A tyrosine on a helix of the target, a GNAT family N-acetyltransferase from Gemella, offers its ring to both greasy and charged side chains of a 68-residue minibinder. Around it lie phenylalanines, an arginine and an acidic loop.

Target sequence: MEFREIEYSDIELILKYKNHILKYSDHIHGAAGLKDSDNIENWIKEVKLATKKETLLNKDFVPANTFVLIIENKIVGIINLRHELNDYLFNFGGHIGYSVRHDERRKGYAKLMMKKCLEFSFDNLKLDKILVTCDSENIASEKTILASGGILENIVNEGDKLTKRHWIYKNK

Starting binder sequence: MDEFLSELLKAQRAFRGFKDFKDLRRSFKDNNGASKEAARVLLQNLESQVESDPELKESYEKLKAALQ

Predicted complex (target, then binder):
């Protein structure tokens, strides 16, 4: 089992992951725009450049890390950790987004990725608290947030959906 | 983008159910923030769809002004 940042050697595994998720959904949460990429190598380059503010290509975005969970030479999930919150992220997107392969769900991988991602945020980025959001109707996502120590702050209107905003604090 | 996001939230009732509006919101969630380029594409796609509805047109013009 590996949990690590993306490497160029992952191109084929990432393509398989992208194709799998898009069979079941029209978007890929937590993958830093992977859906819209037409070149996986370029996407990896952008993800690697996004880890530092000074190398970030799109100044509308915030710096972020993108991690993969690999089981038996297969990417089972991807999780994205934004280092800071701009206005959209503060209201709706949060620090963390993630996805798990449909055929690998209900195995605790979302909770595992969340745990490791939170450890990185608290220990490496020195953040004190992490905002994680979910649609109010997304019971599975909220269960993962609550299991990770999330405390509901409020619910905001995001158009045709309500968004629950939870904070996860470093050990109090 | 602060003004644009503020106007987007005000406009959400008027644009409820619009595919392009929902697609923009999804794009903002799937990326590391809201981009001016994505917002500009939304406005281009909405322009012809709002011409016959005064409430939608008013909301559209406020969104457009906020993006400048």
């Amino acid at each position: 089992m590996e949990f690590r940042e993306i490497e160029y050697s992952d191109i084929e595994l990432i393509l398989k992951y992208k194709n799998h998720i898009l069979k079941y959904s029209d978007h890929i949460h937590g993958a830093a725009g992977l859906k819209d990429s037409d070149n996986i190598e370029n996407w990896i380059k952008e993800v690697k450049l996004a880890t530092k503010k000074e190398t970030l290509l799109n100044k509308d975005f915030v710096p972020a890390n993108t991690f993969v969970l690999i089981i038996e030479n297969k990417i089972v999930g991807i999780i994205n950790l934004r280092h800071e919150l701009n206005d959209y992220l503060f209201n709706f997107g949060g620090h963390i987004g993630y996805s798990v392969r449909h055929d690998e769900r209900r195995k605790g991988y979302a909770k595992l990725m969340m745990k490791k991602c939170l450890e990185f945020s608290f220990d490496n980025l020195k953040l004190d608290k992490i905002l994680v959001t979910c649609d109010s109707e997304n019971i599975a996502s909220e269960k993962t947030i609550l299991a990770s120590g999330g405390i509901l702050e409020n619910i905001v209107n995001e158009g045709d959906k309500l968004t629950k905003r939870h904070w996860i604090y470093k050990n109090k | 983008m602060d003004e644009f996001l503020s106007e987007l939230l005000k406009a959400q009732r008027a644009f409820r159910g619009f595919k392009d509006f929902k697609d923009l919101r999804r794009s903002f969630k799937d990326n590391n923030g809201a981009s001016k380029e994505a917002a500009r594409v939304l406005l281009q796609n909405l322009e012809s769809q709002v011409e016959s509805d005064p409430e939608l047109k008013e909301s559209y013009e406020k969104l457009k002004a906020a993006l400048q």

All structures and binding effects here come from computation, not from experiment. That tyrosine, the target's Tyr88, starts out against binder Leu5, Phe28 and Lys29. Each round makes substitutions in the parent sequence, the best binder so far.

## Round 1: New rings and a threonine

What do Asp2 to Tyr, Leu9 to Phe, Gln12 to His and Asp30 to Thr do together? Predicted affinity decreases sharply, and the parent sequence stays. The variant has no reliable pose. Binder Asp30, in helix 2, originally hydrogen bonds to the target's His29, and Leu9 lies against target Phe92. Either fit may be upset.

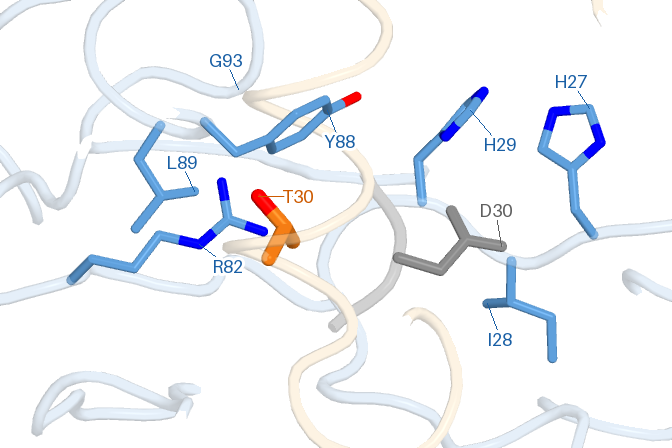
Asp30 to Thr, overlaid on the parent's pose near target His29 and Tyr88, with the old side chain gray, the new one orange and target residues blue. These views use one predicted model apiece and draw its polar contacts as dashes; the text follows the consensus of the predictions, so the two can differ.

## Round 2: Around the end of helix 2

How about Gln12 to Ala, Phe28 to Thr, Asn31 to Arg and Asn32 to Gly? The set is predicted to diminish binding and is dropped. In the parent, both binder asparagines touch the target's Phe61, and Asn32 hydrogen bonds to target Val62 and Arg82. The variant cannot be placed with confidence, so the cause stays open.

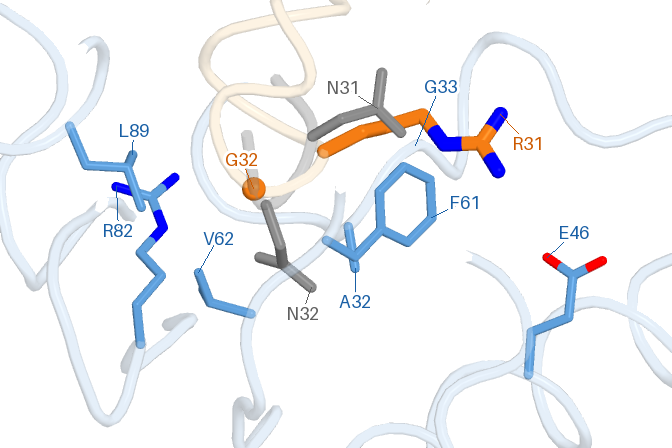
Asn32 to Gly and Asn31 to Arg near target Phe61, Val62 and Arg82.

## Round 3: Lysine and valine

Does pairing Gln12 to Lys with Phe28 to Val help? No, it is inferior by the score. Binder Gln12, in helix 1, rests on the target's Gly159, and Phe28 on target Tyr88. The pair adds a charge and removes a ring, but yields no dependable structure to show which matters.

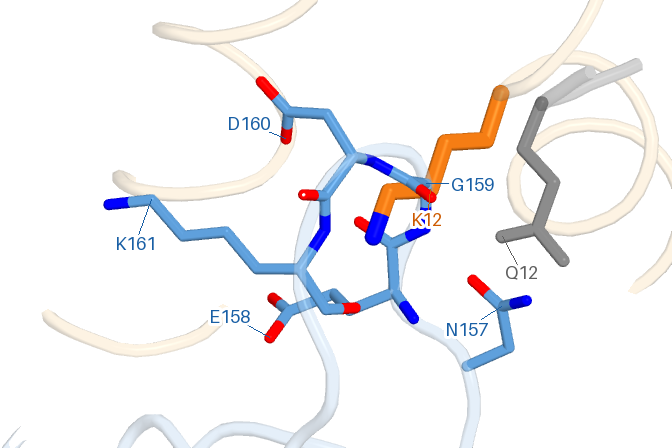
Gln12 to Lys, overlaid on the parent's pose beside target Glu158, Gly159 and Asp160.

## Round 4: Positions 30 and 33

What follows from Asp30 to Ile and Gly33 to Ser? They are predicted to destabilize the complex severely, leaving its geometry uncertain. The backbone of binder Asp30 pairs with the target's Ala32 and Gly33. Isoleucine, like threonine earlier, branches close to the backbone and might disturb that pairing, though serine could also restrict the binder's loop.

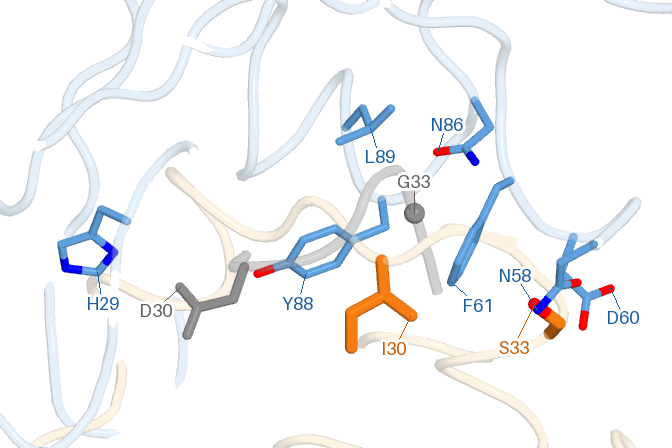
Asp30 to Ile and Gly33 to Ser, overlaid on the parent's pose near target His29, Phe61 and Asn86.

## Round 5: A longer acid

And Arg26 to Leu with Asp30 to Glu? Predicted affinity is essentially unchanged, so the parent sequence remains. Binder Leu26 still touches the target's His27 but lacks arginine's salt bridge to target Asp26. Binder Glu30 keeps the backbone pairing and moves its side-chain hydrogen bond from target His29 to His27. The salt bridge may be dispensable, or glutamate may compensate.

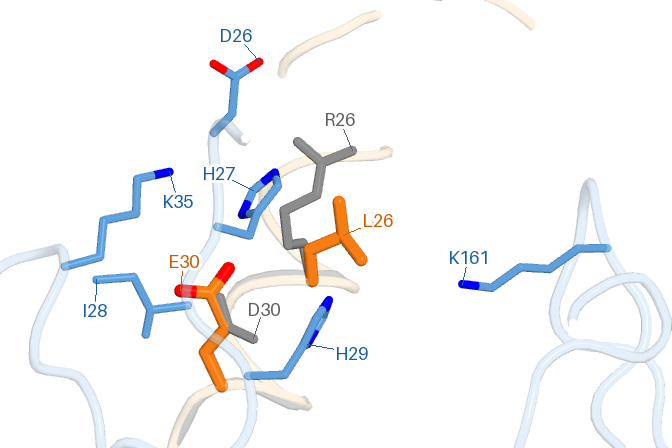
Asp30 to Glu and Arg26 to Leu near target Asp26, His27 and His29.

## Round 6: Smaller side chains, a lysine and a proline

What comes of Leu9 to Val, Arg26 to Ala, Ser27 to Lys and Ala34 to Pro? They are predicted to boost binding greatly, and all enter the parent sequence. Binder Lys27 forms a salt bridge with the target's Asp36, where serine had no lasting contact. In the binder's loop, Pro34 settles against target Tyr88, which alanine only grazed. Binder Val9 keeps target Phe92 and adds Glu158, while Ala26 still meets target His27. The new charge pair and a stiffer loop are plausible contributors, though neither is tested alone.

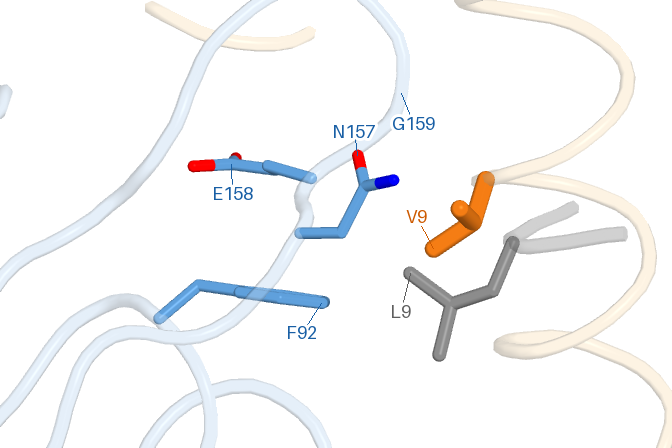
Leu9 to Val beside target Phe92 and Glu158.

## Round 7: A familiar pair on a new parent

Do Gln12 to Lys and Phe28 to Val fare differently now? This time they are far inferior by the score, with no trustworthy pose. Binder Gln12 now hydrogen bonds to the backbone of the target's Glu158, and Phe28 still leans on target Tyr88, so both substitutions put a contact at risk.

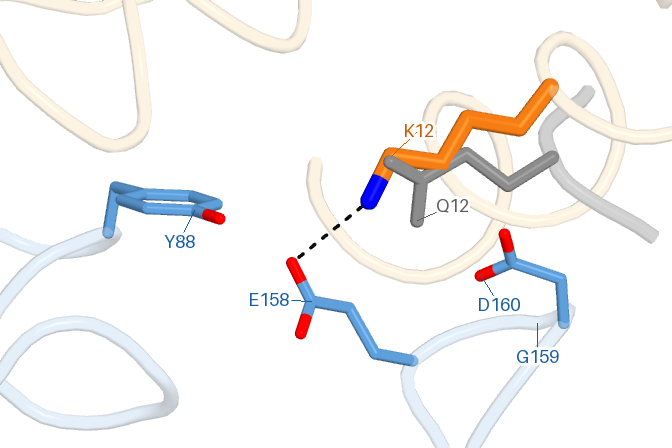
Gln12 to Lys near target Tyr88, Glu158 and Asp160.

## Round 8: Lysine and tyrosine

What if Gln12 to Lys comes with Asn31 to Tyr? Predicted affinity decreases, and neither is kept. Binder Lys12 makes salt bridges to the target's Glu158 and Asp160, and Tyr31 adds a hydrogen bond to target Asp36. However, binder Arg25 loses its own bridge to Asp160. The lysine may merely compete for an acid that already has a partner.

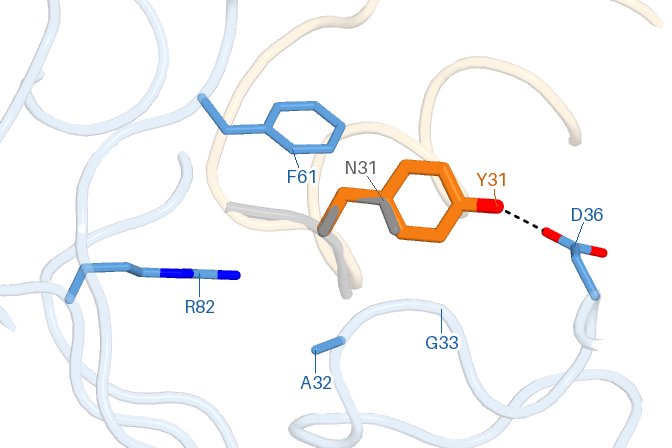
Asn31 to Tyr among target Gly33, Asp36 and Phe61.

## Round 9: Arginine and leucine

How do Lys29 to Arg and Ala38 to Leu perform? They are predicted to stabilize the complex and are carried forward. Binder Arg29, in helix 2, retains the salt bridge to the target's Glu158 and adds hydrogen bonds to target Tyr88 and the backbone of Phe92. Its broad guanidinium group offers more hydrogen bond donors than lysine's amine. Binder Leu38, in helix 3, has no persistent target contact, making arginine the likelier cause.

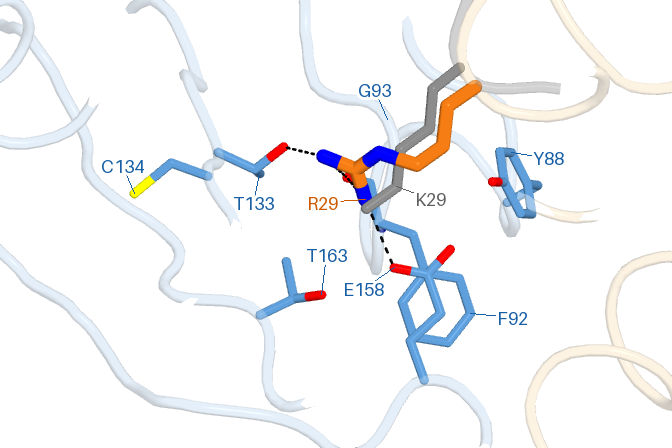
Lys29 to Arg among target Tyr88, Phe92 and Glu158.

## Round 10: Positions 12 and 31 revisited

Does this parent suit Gln12 to Lys and Asn31 to Tyr? Again the pair is predicted to diminish binding. Binder Lys12 reaches the same target acids, while Tyr31 only repeats asparagine's contacts. The binder shifts, and its helix 1 loses packing against the target's Asn86, Asp87 and Asn91, which may outweigh the new salt bridges.

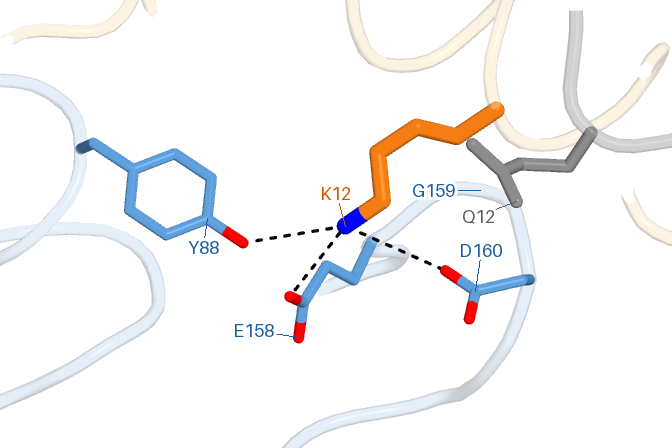
Gln12 to Lys near target Tyr88, Glu158 and Asp160, with the old binder overlaid on the new pose.

## Round 11: Across two helices and a loop

What happens with Gln12 to Met, Arg25 to Asn, Asn31 to Ser and Gly33 to Pro? Predicted affinity decreases steeply, and no clear binding mode emerges. Asparagine cannot replace binder Arg25's salt bridges to the target's Asp135 and Glu158, nor methionine the hydrogen bond from binder Gln12 to target Gly159. Proline might also strain the loop.

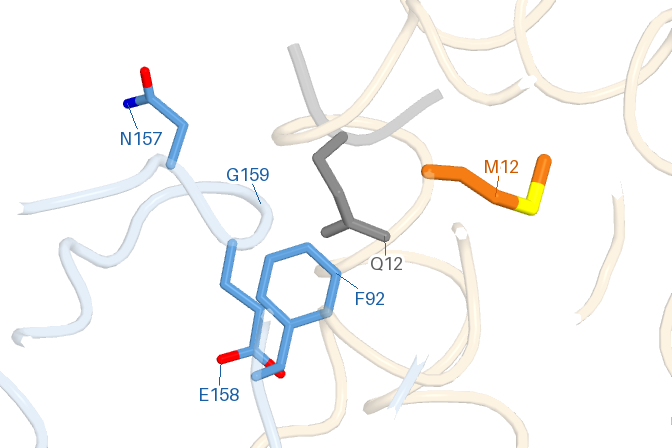
Gln12 to Met, overlaid on the parent's pose near target Phe92, Glu158 and Gly159.

## Round 12: Lysines for arginines

Do Arg16 to Lys and Arg29 to Lys matter, given that they preserve charge? Yes, they are predicted to destabilize the complex. Binder position 16 hardly reaches the target either way. Binder Lys29 keeps the bridge to target Glu158, but loses the hydrogen bonds to Tyr88 and Phe92 and sits near the target's positive Lys161. Charge alone seems insufficient here.

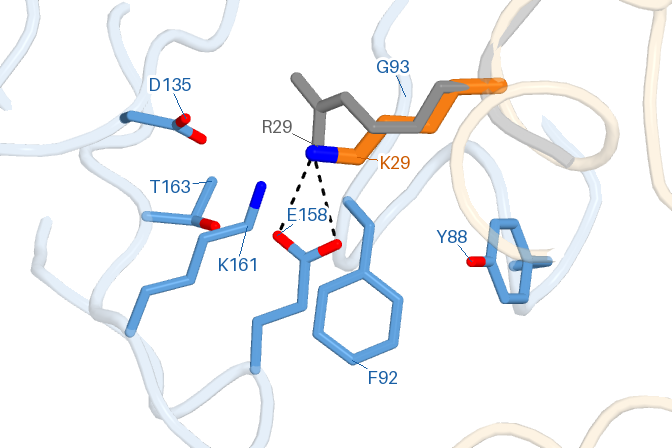
Arg29 to Lys among target Tyr88, Phe92, Glu158 and Lys161.

## Round 13: Valine and glycine

Where do Phe28 to Val and Asn32 to Gly lead? The variant is superior by the score and becomes the parent sequence. Binder Val28 gives up the target's Tyr88, and Gly32 trades contacts with target Phe61, Val62 and Arg82 for a backbone hydrogen bond to Asn86. The pose moves, perhaps because smaller residues let the binder reseat; the contacts alone do not explain the gain. Both substitutions appeared earlier in losing sets, so context evidently matters.

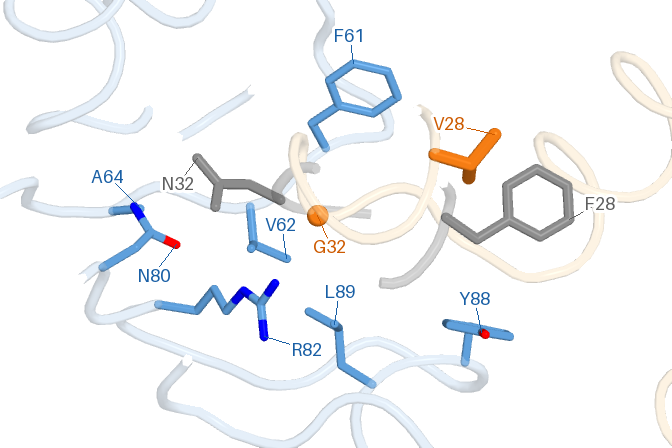
Asn32 to Gly and Phe28 to Val near target Phe61, Arg82 and Tyr88.

## Round 14: Serine and tyrosine

What is the effect of Asp2 to Ser with Asn31 to Tyr? They are predicted to diminish binding substantially. Near the binder's N-terminus, Ser2 replaces a like-charge encounter with the target's Asp87 with a hydrogen bond, and binder Tyr31 adds packing on target Ala32 and Gly33. Both look attractive, but binder Phe21, Arg25 and Gly33 lose contacts with target Asp160, Tyr88 and Asn86, respectively. The bulky ring may hinder seating elsewhere.

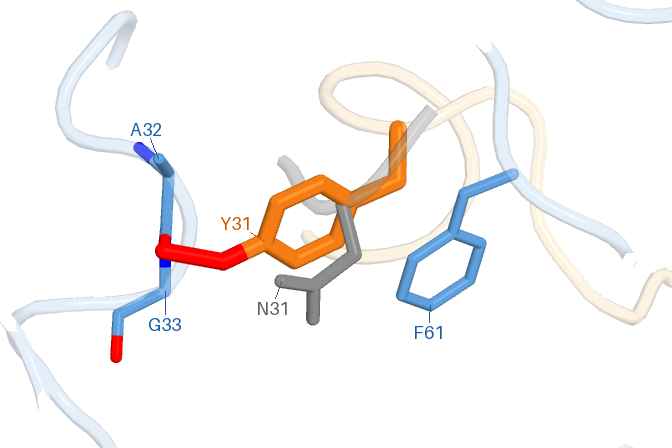
Asn31 to Tyr beside target Ala32, Gly33 and Phe61.

## Round 15: Changes in every helix

How does the binder take Gln12 to Ser, Asp23 to Ala, Glu37 to Arg and Leu38 to Val? The result is markedly inferior by the score and cannot be reliably positioned. Alanine removes binder Asp23's salt bridge to the target's Lys35. Binder Glu37 and Leu38 now lie against target Phe61 and Tyr88, respectively, so helix 3 packing may suffer too.

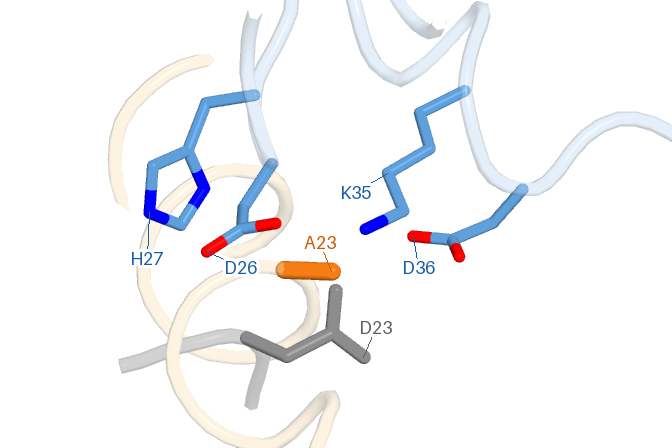
Asp23 to Ala near target His27 and Lys35.

## Round 16: Hydrophobic replacements

What about Lys22 to Val, Arg29 to Phe, Pro34 to Ile and Glu37 to Val? Together they are predicted to destabilize the complex heavily, and no credible pose results. Phenylalanine cannot supply binder Arg29's salt bridge, and isoleucine may spoil Pro34's fit against the target's Asp60, Phe61 and Asn86.

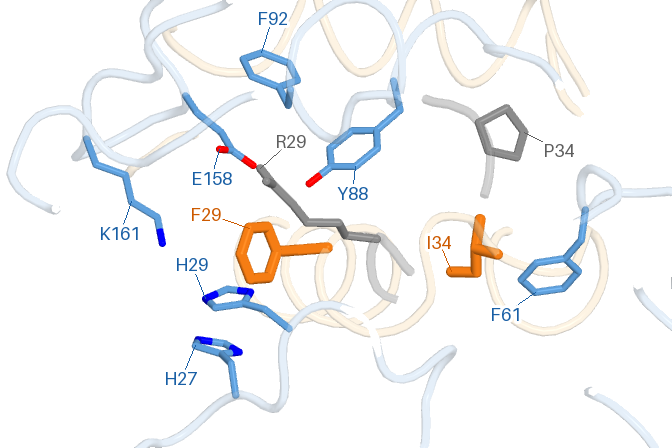
Arg29 to Phe and Pro34 to Ile near target Phe61, Tyr88 and Glu158.

## Round 17: Two conservative swaps

Do Phe21 to Tyr and Arg29 to Lys make a difference? Predicted affinity decreases greatly. Binder Tyr21, in helix 2, gains a hydrogen bond to the target's Asp160. Binder Lys29, however, loses the hydrogen bond to target Tyr88 and the salt bridge to Glu158 while staying near target Lys161, which probably accounts for the drop.

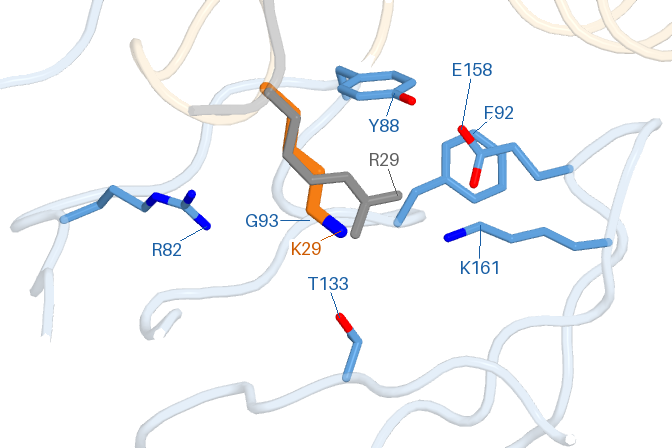
Arg29 to Lys among target Tyr88, Gly93, Glu158 and Lys161.

## What this target wants

The best design comes from round 13 and is far superior to the start by the score, with a confidently predicted interface. It carries Leu9 to Val, Arg26 to Ala, Ser27 to Lys, Phe28 to Val, Lys29 to Arg, Asn32 to Gly, Ala34 to Pro and Ala38 to Leu.

Final binder sequence: MDEFLSELVKAQRAFRGFKDFKDLRAKVRDNGGPSKELARVLLQNLESQVESDPELKESYEKLKAALQ

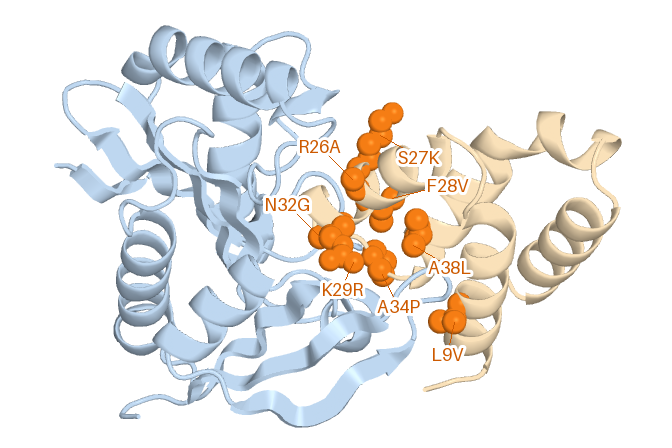
The final complex, with the target pale blue, the binder pale orange and side chains that differ from the start as orange spheres.

The predictions most consistently favor arginine at binder position 29, where it joins the target's Tyr88 and Glu158. They also favor keeping binder Gln12 and Arg25 against the target's acidic loop, and Asp23 and Lys27 facing the opposite charges of target Lys35 and Asp36. Small side chains suffice at binder positions 9 and 26, against target Phe92 and His27. The preferred binder loop has Gly32 and Gly33 offering backbone hydrogen bonds to target Asn86, with Asn31 and Pro34 against target Phe61.

The predictions disfavor sets containing lysine at binder position 12, tyrosine at 31, or threonine or isoleucine at 30. Because no substitution is tested alone, these remain inferences. At this site, a new local contact often comes with losses elsewhere, so each substitution is best judged across the whole interface.